The target is a DUF6876 domain-containing protein from an unclassified Microcoleus.

Target sequence: MKTKEELLELLPGFGGSETLYTHRLIQTTLELTEGVMFLVREAECTWLIDAIASYQPDIKKSGNEMLKGFQIWELTRQQECEFLLICKEDSETPPAYSQEIEFSDFPLDEIKLWLCNTTLLLPSEY

Starting antibody Fv, numbered sequentially along each chain: VH: QVQLQESGPGLVKPSQTLSLTCSFSGFSESIDYLLLGWIRQPSGKGLEWLAHILYPYIKNYNPSLKSRLTISKDTSKNQVSLKITSVTAADTAVYFCAHLQLDEEDIEYWGQGTLVTVSS VL: DIQMTQSTSSLSASVGDRVTITCRASQSIGKLLNWYQQKPGKAVKLLIYYADELESGVPSRFSGSGSGTDYTLTISSLQQEDFATYFCQQHTISSRTFGQGTKLEIK

This is the structural model for those sequences.
Amino acid sequence: MKTKEELLELLPGFGGSETLYTHRLIQTTLELTEGVMFLVREAECTWLIDAIASYQPDIKKSGNEMLKGFQIWELTRQQECEFLLICKEDSETPPAYSQEIEFSDFPLDEIKLWLCNTTLLLPSEY
Amino acid sequence: QVQLQESGPGLVKPSQTLSLTCSFSGFSESIDYLLLGWIRQPSGKGLEWLAHILYPYIKNYNPSLKSRLTISKDTSKNQVSLKITSVTAADTAVYFCAHLQLDEEDIEYWGQGTLVTVSS
Amino acid sequence: DIQMTQSTSSLSASVGDRVTITCRASQSIGKLLNWYQQKPGKAVKLLIYYADELESGVPSRFSGSGSGTDYTLTISSLQQEDFATYFCQQHTISSRTFGQGTKLEIK
Repeated sequence: MKTKEELLELLPGFGGSETLYTHRLIQTTLELTEGVMFLVREAECTWLIDAIASYQPDIKKSGNEMLKGFQIWELTRQQECEFLLICKEDSETPPAYSQEIEFSDFPLDEIKLWLCNTTLLLPSEY
Repeated sequence: QVQLQESGPGLVKPSQTLSLTCSFSGFSESIDYLLLGWIRQPSGKGLEWLAHILYPYIKNYNPSLKSRLTISKDTSKNQVSLKITSVTAADTAVYFCAHLQLDEEDIEYWGQGTLVTVSS
Repeated sequence: DIQMTQSTSSLSASVGDRVTITCRASQSIGKLLNWYQQKPGKAVKLLIYYADELESGVPSRFSGSGSGTDYTLTISSLQQEDFATYFCQQHTISSRTFGQGTKLEIK
């Protein structure tokens, strides 16, 4: 697992993606960019992708057309190994969904991911 | 062939901790990838969702009961457990475990339920 | 927290009747709603998920409709085996809330 400092140094280098990687939880399929795949491998955070995937059936059925096309996912450390994962329509709205993470050794204090349709990407890769 | 079997103490005294276990069999995948949960039904009343778990650290609880509930998953035993602390007569119910749907192609399975009575 | 209300606790009907059971959410829930059937001494059975999708093996006389806050379960021609208690449930991956139930009794 890479350290916080190593990830903060390397993640900004992902400015776009030529390759997409398929990730599936049951019948939900997400496409991961090179930057997201790097994050998953180096921070050992497949659980984060699965948590995001687990919300997609509800979002699809909710009738919220904005969230179906674009979602902001933010993971934030609350204390030591506890995190909060939230889904927002935009930076100014209250969270549409919220998931407590009781324990993770995730090295960063925060990370933001965007889901554009079915493609999960770092904001720098947009 | 999917089977869910609840196991519980039958009788618990007030103020004690109620412990429940659900054993799962007949699933083609590890229970790590299944959304598993607990629902209860007091006698003559409706159904009440208690908690569910997807990953060992990805859990959700009924907010009105959250301070008293702990759900856990033991993959090596194919088991999910629920603990309820400081029980009262209001916790007397039939307790069901379930495999809950994640999407429309998932199939929901419920156990047959186990009665727990809280009494002096 | 989202509350689910089934305003009718008991409903009497005859075999062959068209029956409608209603459920109201305290706020909009989209179509994140299930319907369950429970007979005395029997397991709880999922009938309808996502408000209007029929679970495998459930007879086509059952149907669901609604959106926002108001939902209905309809049995187009009531059969003897349909006398049971029916529960609605709002769900998200993060929480679930049941209605109080509507007992369907033979007239």

All structures and binding effects described here are computed predictions, not experimental measurements.

VH Leu102 rests against target Leu25 and Ile26, while VH Glu104 and VL Glu53 form salt bridges with target Lys61. VL Ile93 lies on target Ser54 and Tyr55, and its backbone hydrogen-bonds to target Asp58. If a mutant combining VH L102I and E104M with VL E53K and I93P were made, would it lose grip on the target?

Prediction: Yes, its grip would loosen greatly, so the starting design stays. The mutant cannot be placed reliably on the target. Removing negative charge around target Lys61 may hurt, as may proline's lack of a backbone NH, but no single change can be blamed.

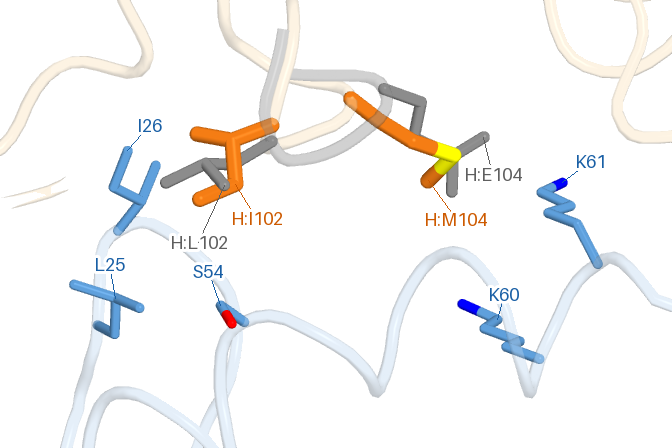
VH L102I and E104M are overlaid on the earlier pose, with old side chains gray, new ones orange, and target Leu25, Ile26, Ser54, Lys60 and Lys61 blue. In every panel, a dashed line is a polar contact in that particular model; only those that persist from model to model count as bonds in the text.

VL Thr92, in CDR-L3, only grazes target Asp58 and Tyr97. If T92S were the only difference from the starting design, would binding remain the same?

Prediction: No, it would increase, making this the best design so far. Serine keeps only the light contact with target Asp58. Shedding a methyl group while keeping the hydroxyl may help the loop settle, though the contacts offer no clear explanation.

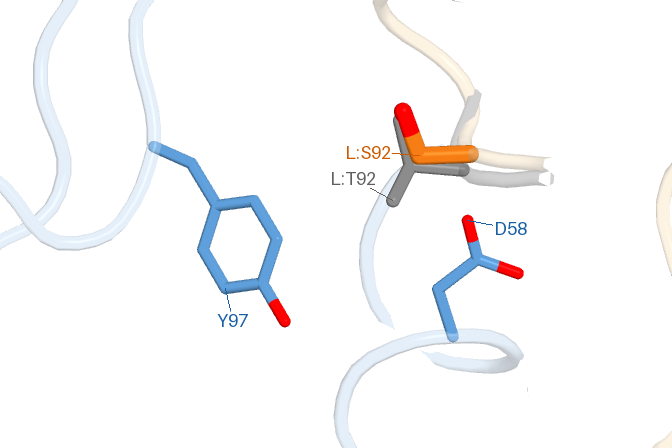
VL T92S is shown with target Asp58 and Tyr97.

VL Gly30, in CDR-L1, just reaches target Ser62. Does G30L reduce the binder's affinity for the target?

Prediction: Yes, it reduces it, and glycine stays. Leucine packs against target Ser62, but that small polar residue probably offers little to a greasy side chain. The loop may also need glycine's flexibility.

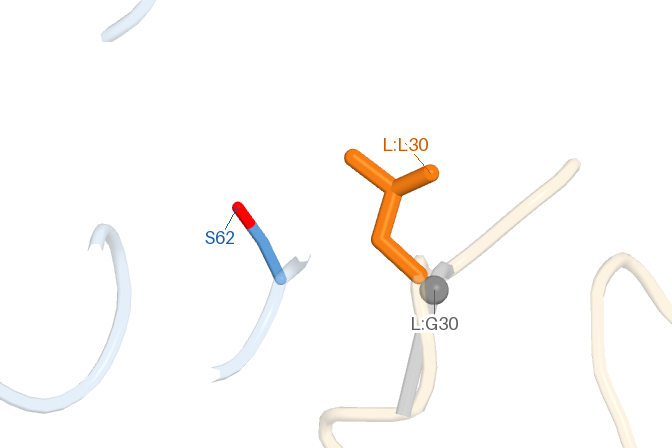
VL G30L is shown beside target Ser62.

VH Tyr57 lies against target Phe103 and pairs backbone to backbone with target Glu102. VH Asn60 hydrogen-bonds to target Gln99, and VH Asp106 brushes target Ile26. VL Tyr50 hydrogen-bonds to target Asp58 and leans on target Lys61. Would a mutant with VH Y57W, N60Q and D106Y plus VL Y50W lose grip?

Prediction: Yes, its grip would loosen sharply, and none of the changes is kept. No dependable binding arrangement emerges. Every replacement is larger than the original, so crowding is plausible, but the individual effects cannot be separated.

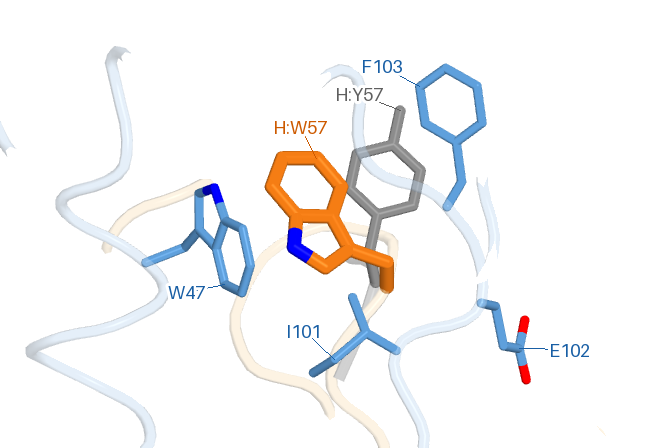
VH Y57W is shown with target Trp47, Ile101, Glu102 and Phe103.

VH Glu105, in CDR-H3, sits against target Gln27 and hydrogen-bonds to it. If E105R were the only difference from the best design so far, would binding remain the same?

Prediction: No, it would decrease greatly, so glutamate stays. This change alone leaves the antibody's placement uncertain. Arginine reverses the charge and replaces a hydrogen-bond acceptor with a longer donor, which probably suits this spot poorly.

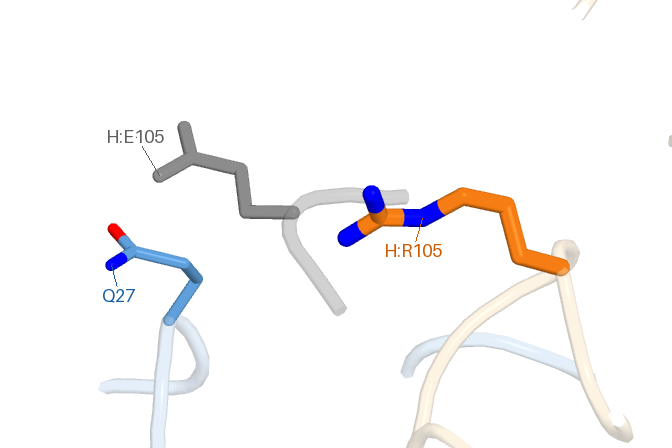
VH E105R is overlaid on the earlier pose beside target Gln27.

VH Asp106, also in CDR-H3, has only a glancing contact with target Ile26. Does D106V reduce affinity?

Prediction: Yes, it reduces it severely, and the change is dropped. Valine still skims target Ile26, but VH Asp103 loses its hydrogen bond to the backbone of target Gln27. This suggests that VH Asp106 supports the loop's shape despite having little contact of its own.

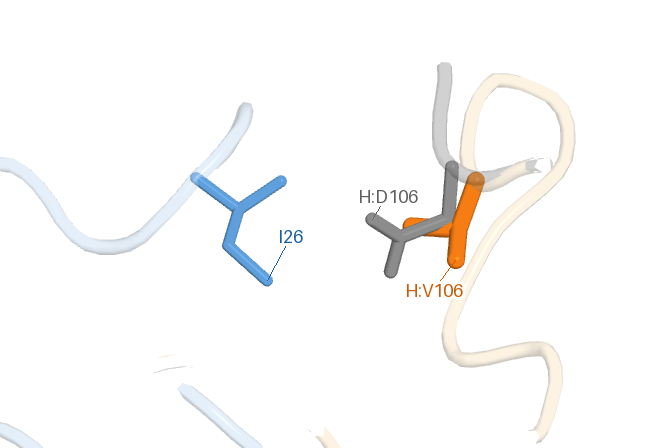
VH D106V is shown beside target Ile26.

VH Tyr55 packs against target Trp47 and Asp50, hydrogen-bonding to the latter. VH Asp103 meets target Gln27 and Pro57 and bonds to the former's backbone. VL Leu32 rests on target Asp58 and Lys61, and VL Ser92 grazes that same aspartate. Would combining VH Y55R and D103S with VL L32R and S92T loosen the antibody's grip?

Prediction: Yes, by a wide margin, so the best design so far stands. The mutant has no convincing bound position. Serine may be too short to reach the target backbone, and VL Arg32 may repel target Lys61. The mutant also undoes the earlier favorable change at VL position 92, but each change's share is unknown.

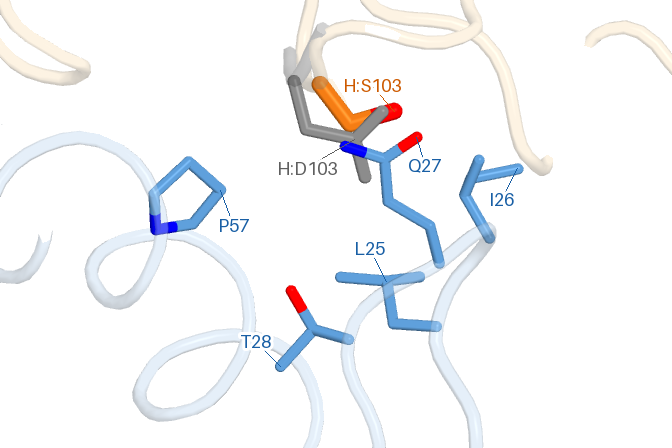
VH D103S is shown with target Leu25, Ile26, Gln27, Thr28 and Pro57.

VL Tyr50, in CDR-L2, hydrogen-bonds to target Asp58 and lies along target Lys61. With Y50E as the only difference, would binding remain the same?

Prediction: No, it would decrease, and tyrosine stays. Glutamate still lies against target Lys61, but forms no salt bridge there and loses the bond to target Asp58. Repulsion between the neighboring carboxylates is a likely cost.

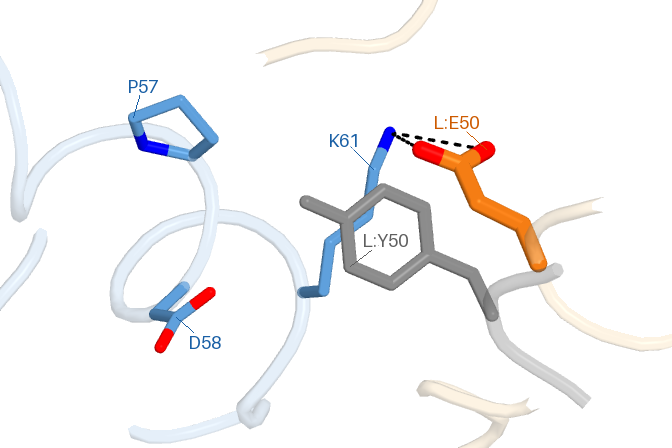
VL Y50E is shown with target Pro57, Asp58 and Lys61.

VH Tyr57, in CDR-H2, packs against target Phe103 and shares a backbone hydrogen bond with target Glu102. Does Y57S reduce affinity?

Prediction: Yes, it reduces it, so the change is set aside. Serine makes only faint contacts with target Trp47 and the stretch from Glu100 to Phe103, and the backbone bond disappears. It is probably too small to seat the loop firmly here.

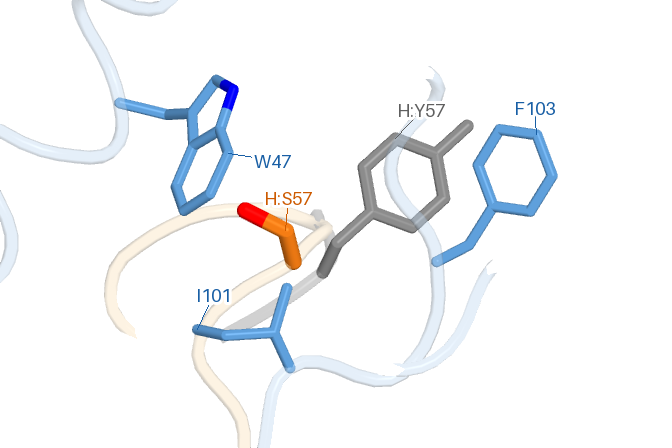
VH Y57S is shown with target Trp47, Ile101 and Phe103.

VH Tyr55, in CDR-H2, hydrogen-bonds to target Asp50 and presses against both it and target Trp47. If the Y55I mutant were made, would it lose grip on the target?

Prediction: No, its grip would tighten greatly, and it becomes the best design so far. Isoleucine itself only brushes target Asp50. However, VH Tyr33 now hydrogen-bonds to that aspartate, VH Ile58 packs against it, and VH Tyr57 reaches target Ser104. Removing the bulky ring seems to let the neighbors fit more closely.

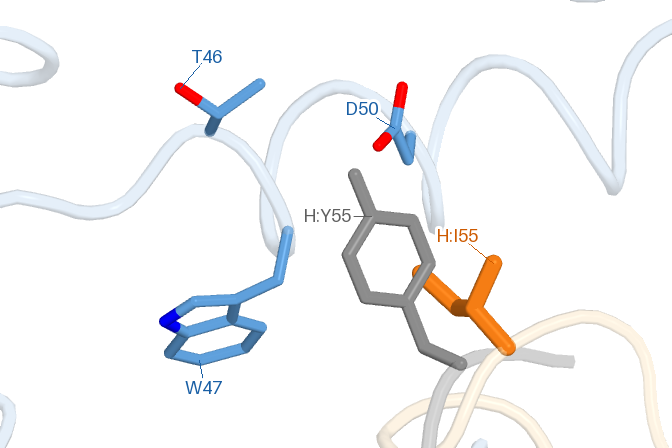
VH Y55I is shown with target Thr46, Trp47 and Asp50.

VH Lys59, in CDR-H2, forms a salt bridge with target Glu102 and a backbone hydrogen bond to target Gln99. If K59V were the only difference from the best design so far, would binding remain the same?

Prediction: No, it would decrease, so lysine stays. Valine keeps the backbone bond but cannot pair with target Glu102, which is the likeliest cost. Contacts also shift at target Lys61, which gains a salt bridge with VL Glu53 and loses a backbone bond with VL Lys31.

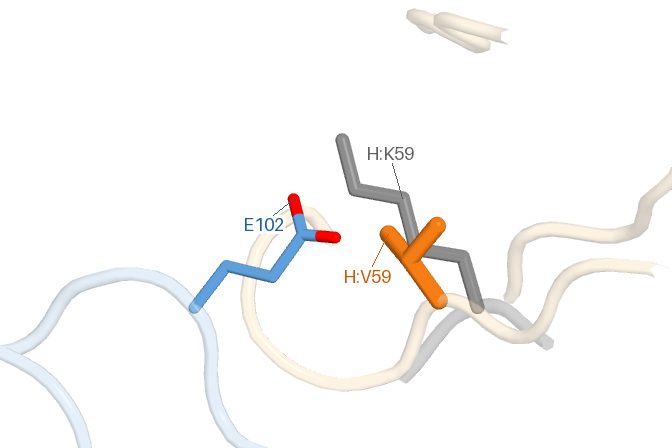
VH K59V is shown beside target Glu102.

VH Tyr57 now rests on target Trp47 and Ser104, and VH Ile58 on target Asp50 and Ala51. VL Lys31 shares a backbone bond with target Lys61. VL Ile93 lies on target Ser54 and Tyr55, its backbone bonded to target Asp58. Do VH Y57Q and I58L, together with VL K31N and I93F, reduce affinity?

Prediction: No, they raise it, and all four are carried forward. VH Gln57 stays against target Trp47, while VH Leu58 keeps its predecessor's contacts and adds target Gln99. VL Asn31 only grazes target Lys61, and VL Phe93 retains the contacts isoleucine made. Better packing by leucine or phenylalanine may contribute, but the gain can be credited only to the group.

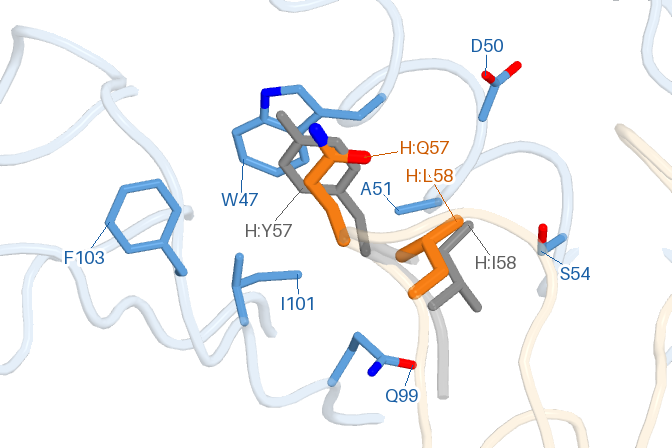
VH I58L and Y57Q are shown with target Trp47, Asp50, Ala51, Ser54, Gln99, Ile101 and Phe103.

VH Tyr61, in CDR-H2, makes a marginal contact with target Glu102. If the Y61A mutant were made, would it lose grip?

Prediction: No, its grip stays about the same, and the change is not adopted. Alanine has no lasting contact with the target, suggesting that the ring adds little at the interface.

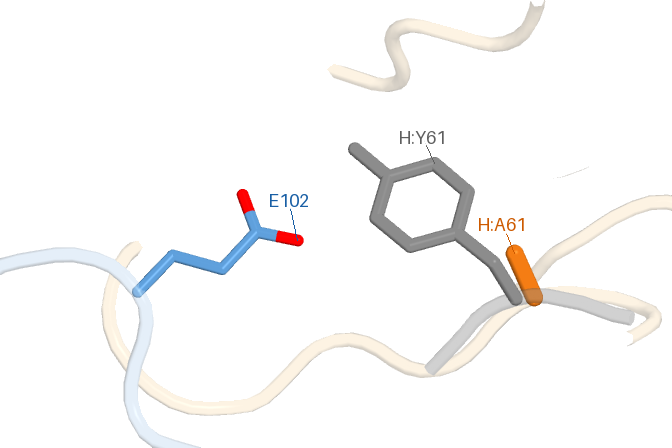
VH Y61A is shown beside target Glu102.

VL Phe93, in CDR-L3, covers target Ser54 and Tyr55 and bonds through its backbone to target Asp58. With F93M as the only difference, would binding remain the same?

Prediction: Yes, it would remain about the same, and phenylalanine stays. Methionine preserves those contacts. VL Tyr50 gains a hydrogen bond to target Asp58, while VH Ile55 and Leu58 ease away from target Asp50. These shifts may offset each other, and either hydrophobic side chain appears to fit.

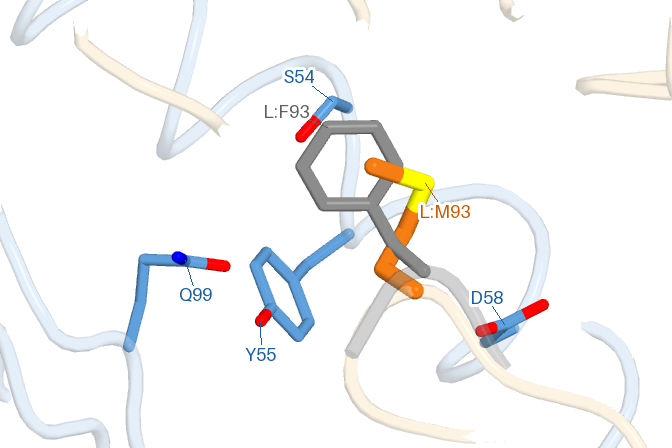
VL F93M is shown with target Ser54, Tyr55, Asp58 and Gln99.

VL His91, in CDR-L3, has no consistent contact with the target. Does H91N reduce affinity?

Prediction: No, it leaves it essentially as is, and histidine stays. Asparagine also makes no lasting contact. VL Tyr50 picks up packing against target Pro57 and a hydrogen bond to target Asp58, so added contacts need not bring a predicted gain.

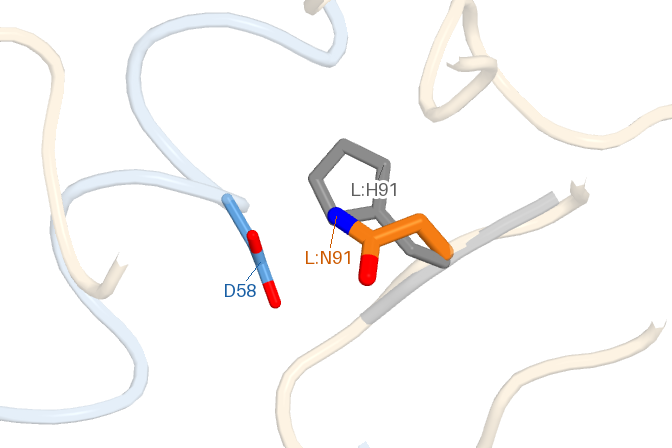
VL H91N is shown with target Asp58.

VH Glu104, in CDR-H3, forms a salt bridge with target Lys61. If the E104Q mutant were made, would it lose grip?

Prediction: No, its grip stays much the same, and glutamate is retained. Glutamine hydrogen-bonds to target Lys61 instead. A neutral polar partner seems sufficient, perhaps because VL Glu53 also offers that lysine a negative charge.

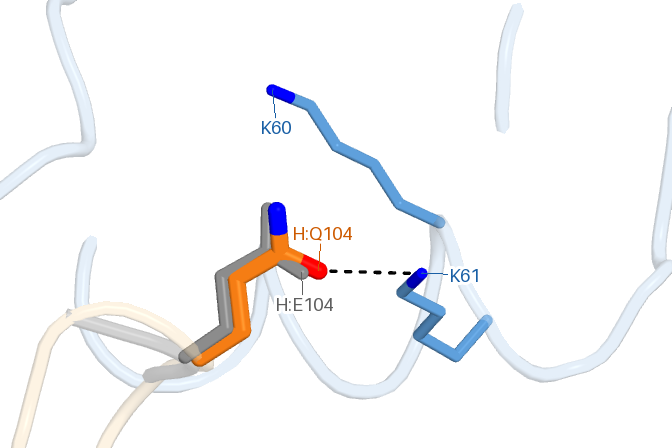
VH E104Q is shown with target Lys60 and Lys61.

Which design comes out best overall?

Prediction: The one carrying VH Y55I, Y57Q and I58L with VL K31N, T92S and I93F. It is expected to bind far better than the starting design, and its interface is modelled with confidence.

Its sequence: VH: QVQLQESGPGLVKPSQTLSLTCSFSGFSESIDYLLLGWIRQPSGKGLEWLAHILIPQLKNYNPSLKSRLTISKDTSKNQVSLKITSVTAADTAVYFCAHLQLDEEDIEYWGQGTLVTVSS VL: DIQMTQSTSSLSASVGDRVTITCRASQSIGNLLNWYQQKPGKAVKLLIYYADELESGVPSRFSGSGSGTDYTLTISSLQQEDFATYFCQQHSFSSRTFGQGTKLEIK

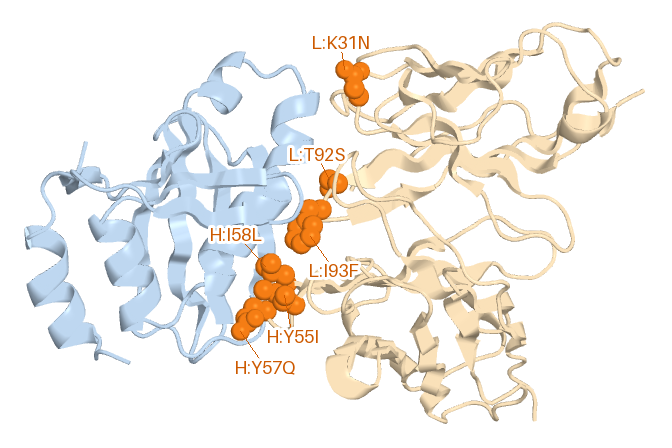
The whole complex is shown with the target pale blue, the binder pale orange, and side chains that differ from the start as orange spheres.

What does this target want from a binder?

Around target Trp47, Asp50 and Ala51, the predictions favor medium-sized aliphatic side chains at VH positions 55 and 58, with VH Tyr33 supplying the hydrogen bond to the aspartate. VH position 57 accepts glutamine, at least alongside other changes. Nearby, the favored partners are polar: VH Asn60 for target Gln99, VH Lys66 for target Glu100, and VH Lys59 for target Glu102.

Near target Ile26 and Gln27, they favor keeping hydrophobic VH Leu102 and acidic VH Asp103, Glu105 and Asp106. Target Lys61 is met by VL Tyr50, VL Glu53 and either glutamate or glutamine at VH position 104. Target Ser54 and Tyr55 suit phenylalanine or methionine at VL position 93, with a small serine preferred at VL position 92.

The predictions argue against arginine at VH 105, valine at VH 59 or 106, serine at VH 57, leucine at VL 30 and glutamate at VL 50. They also favor judging a side chain by its effect on its neighbors, since a residue with little target contact can still matter greatly.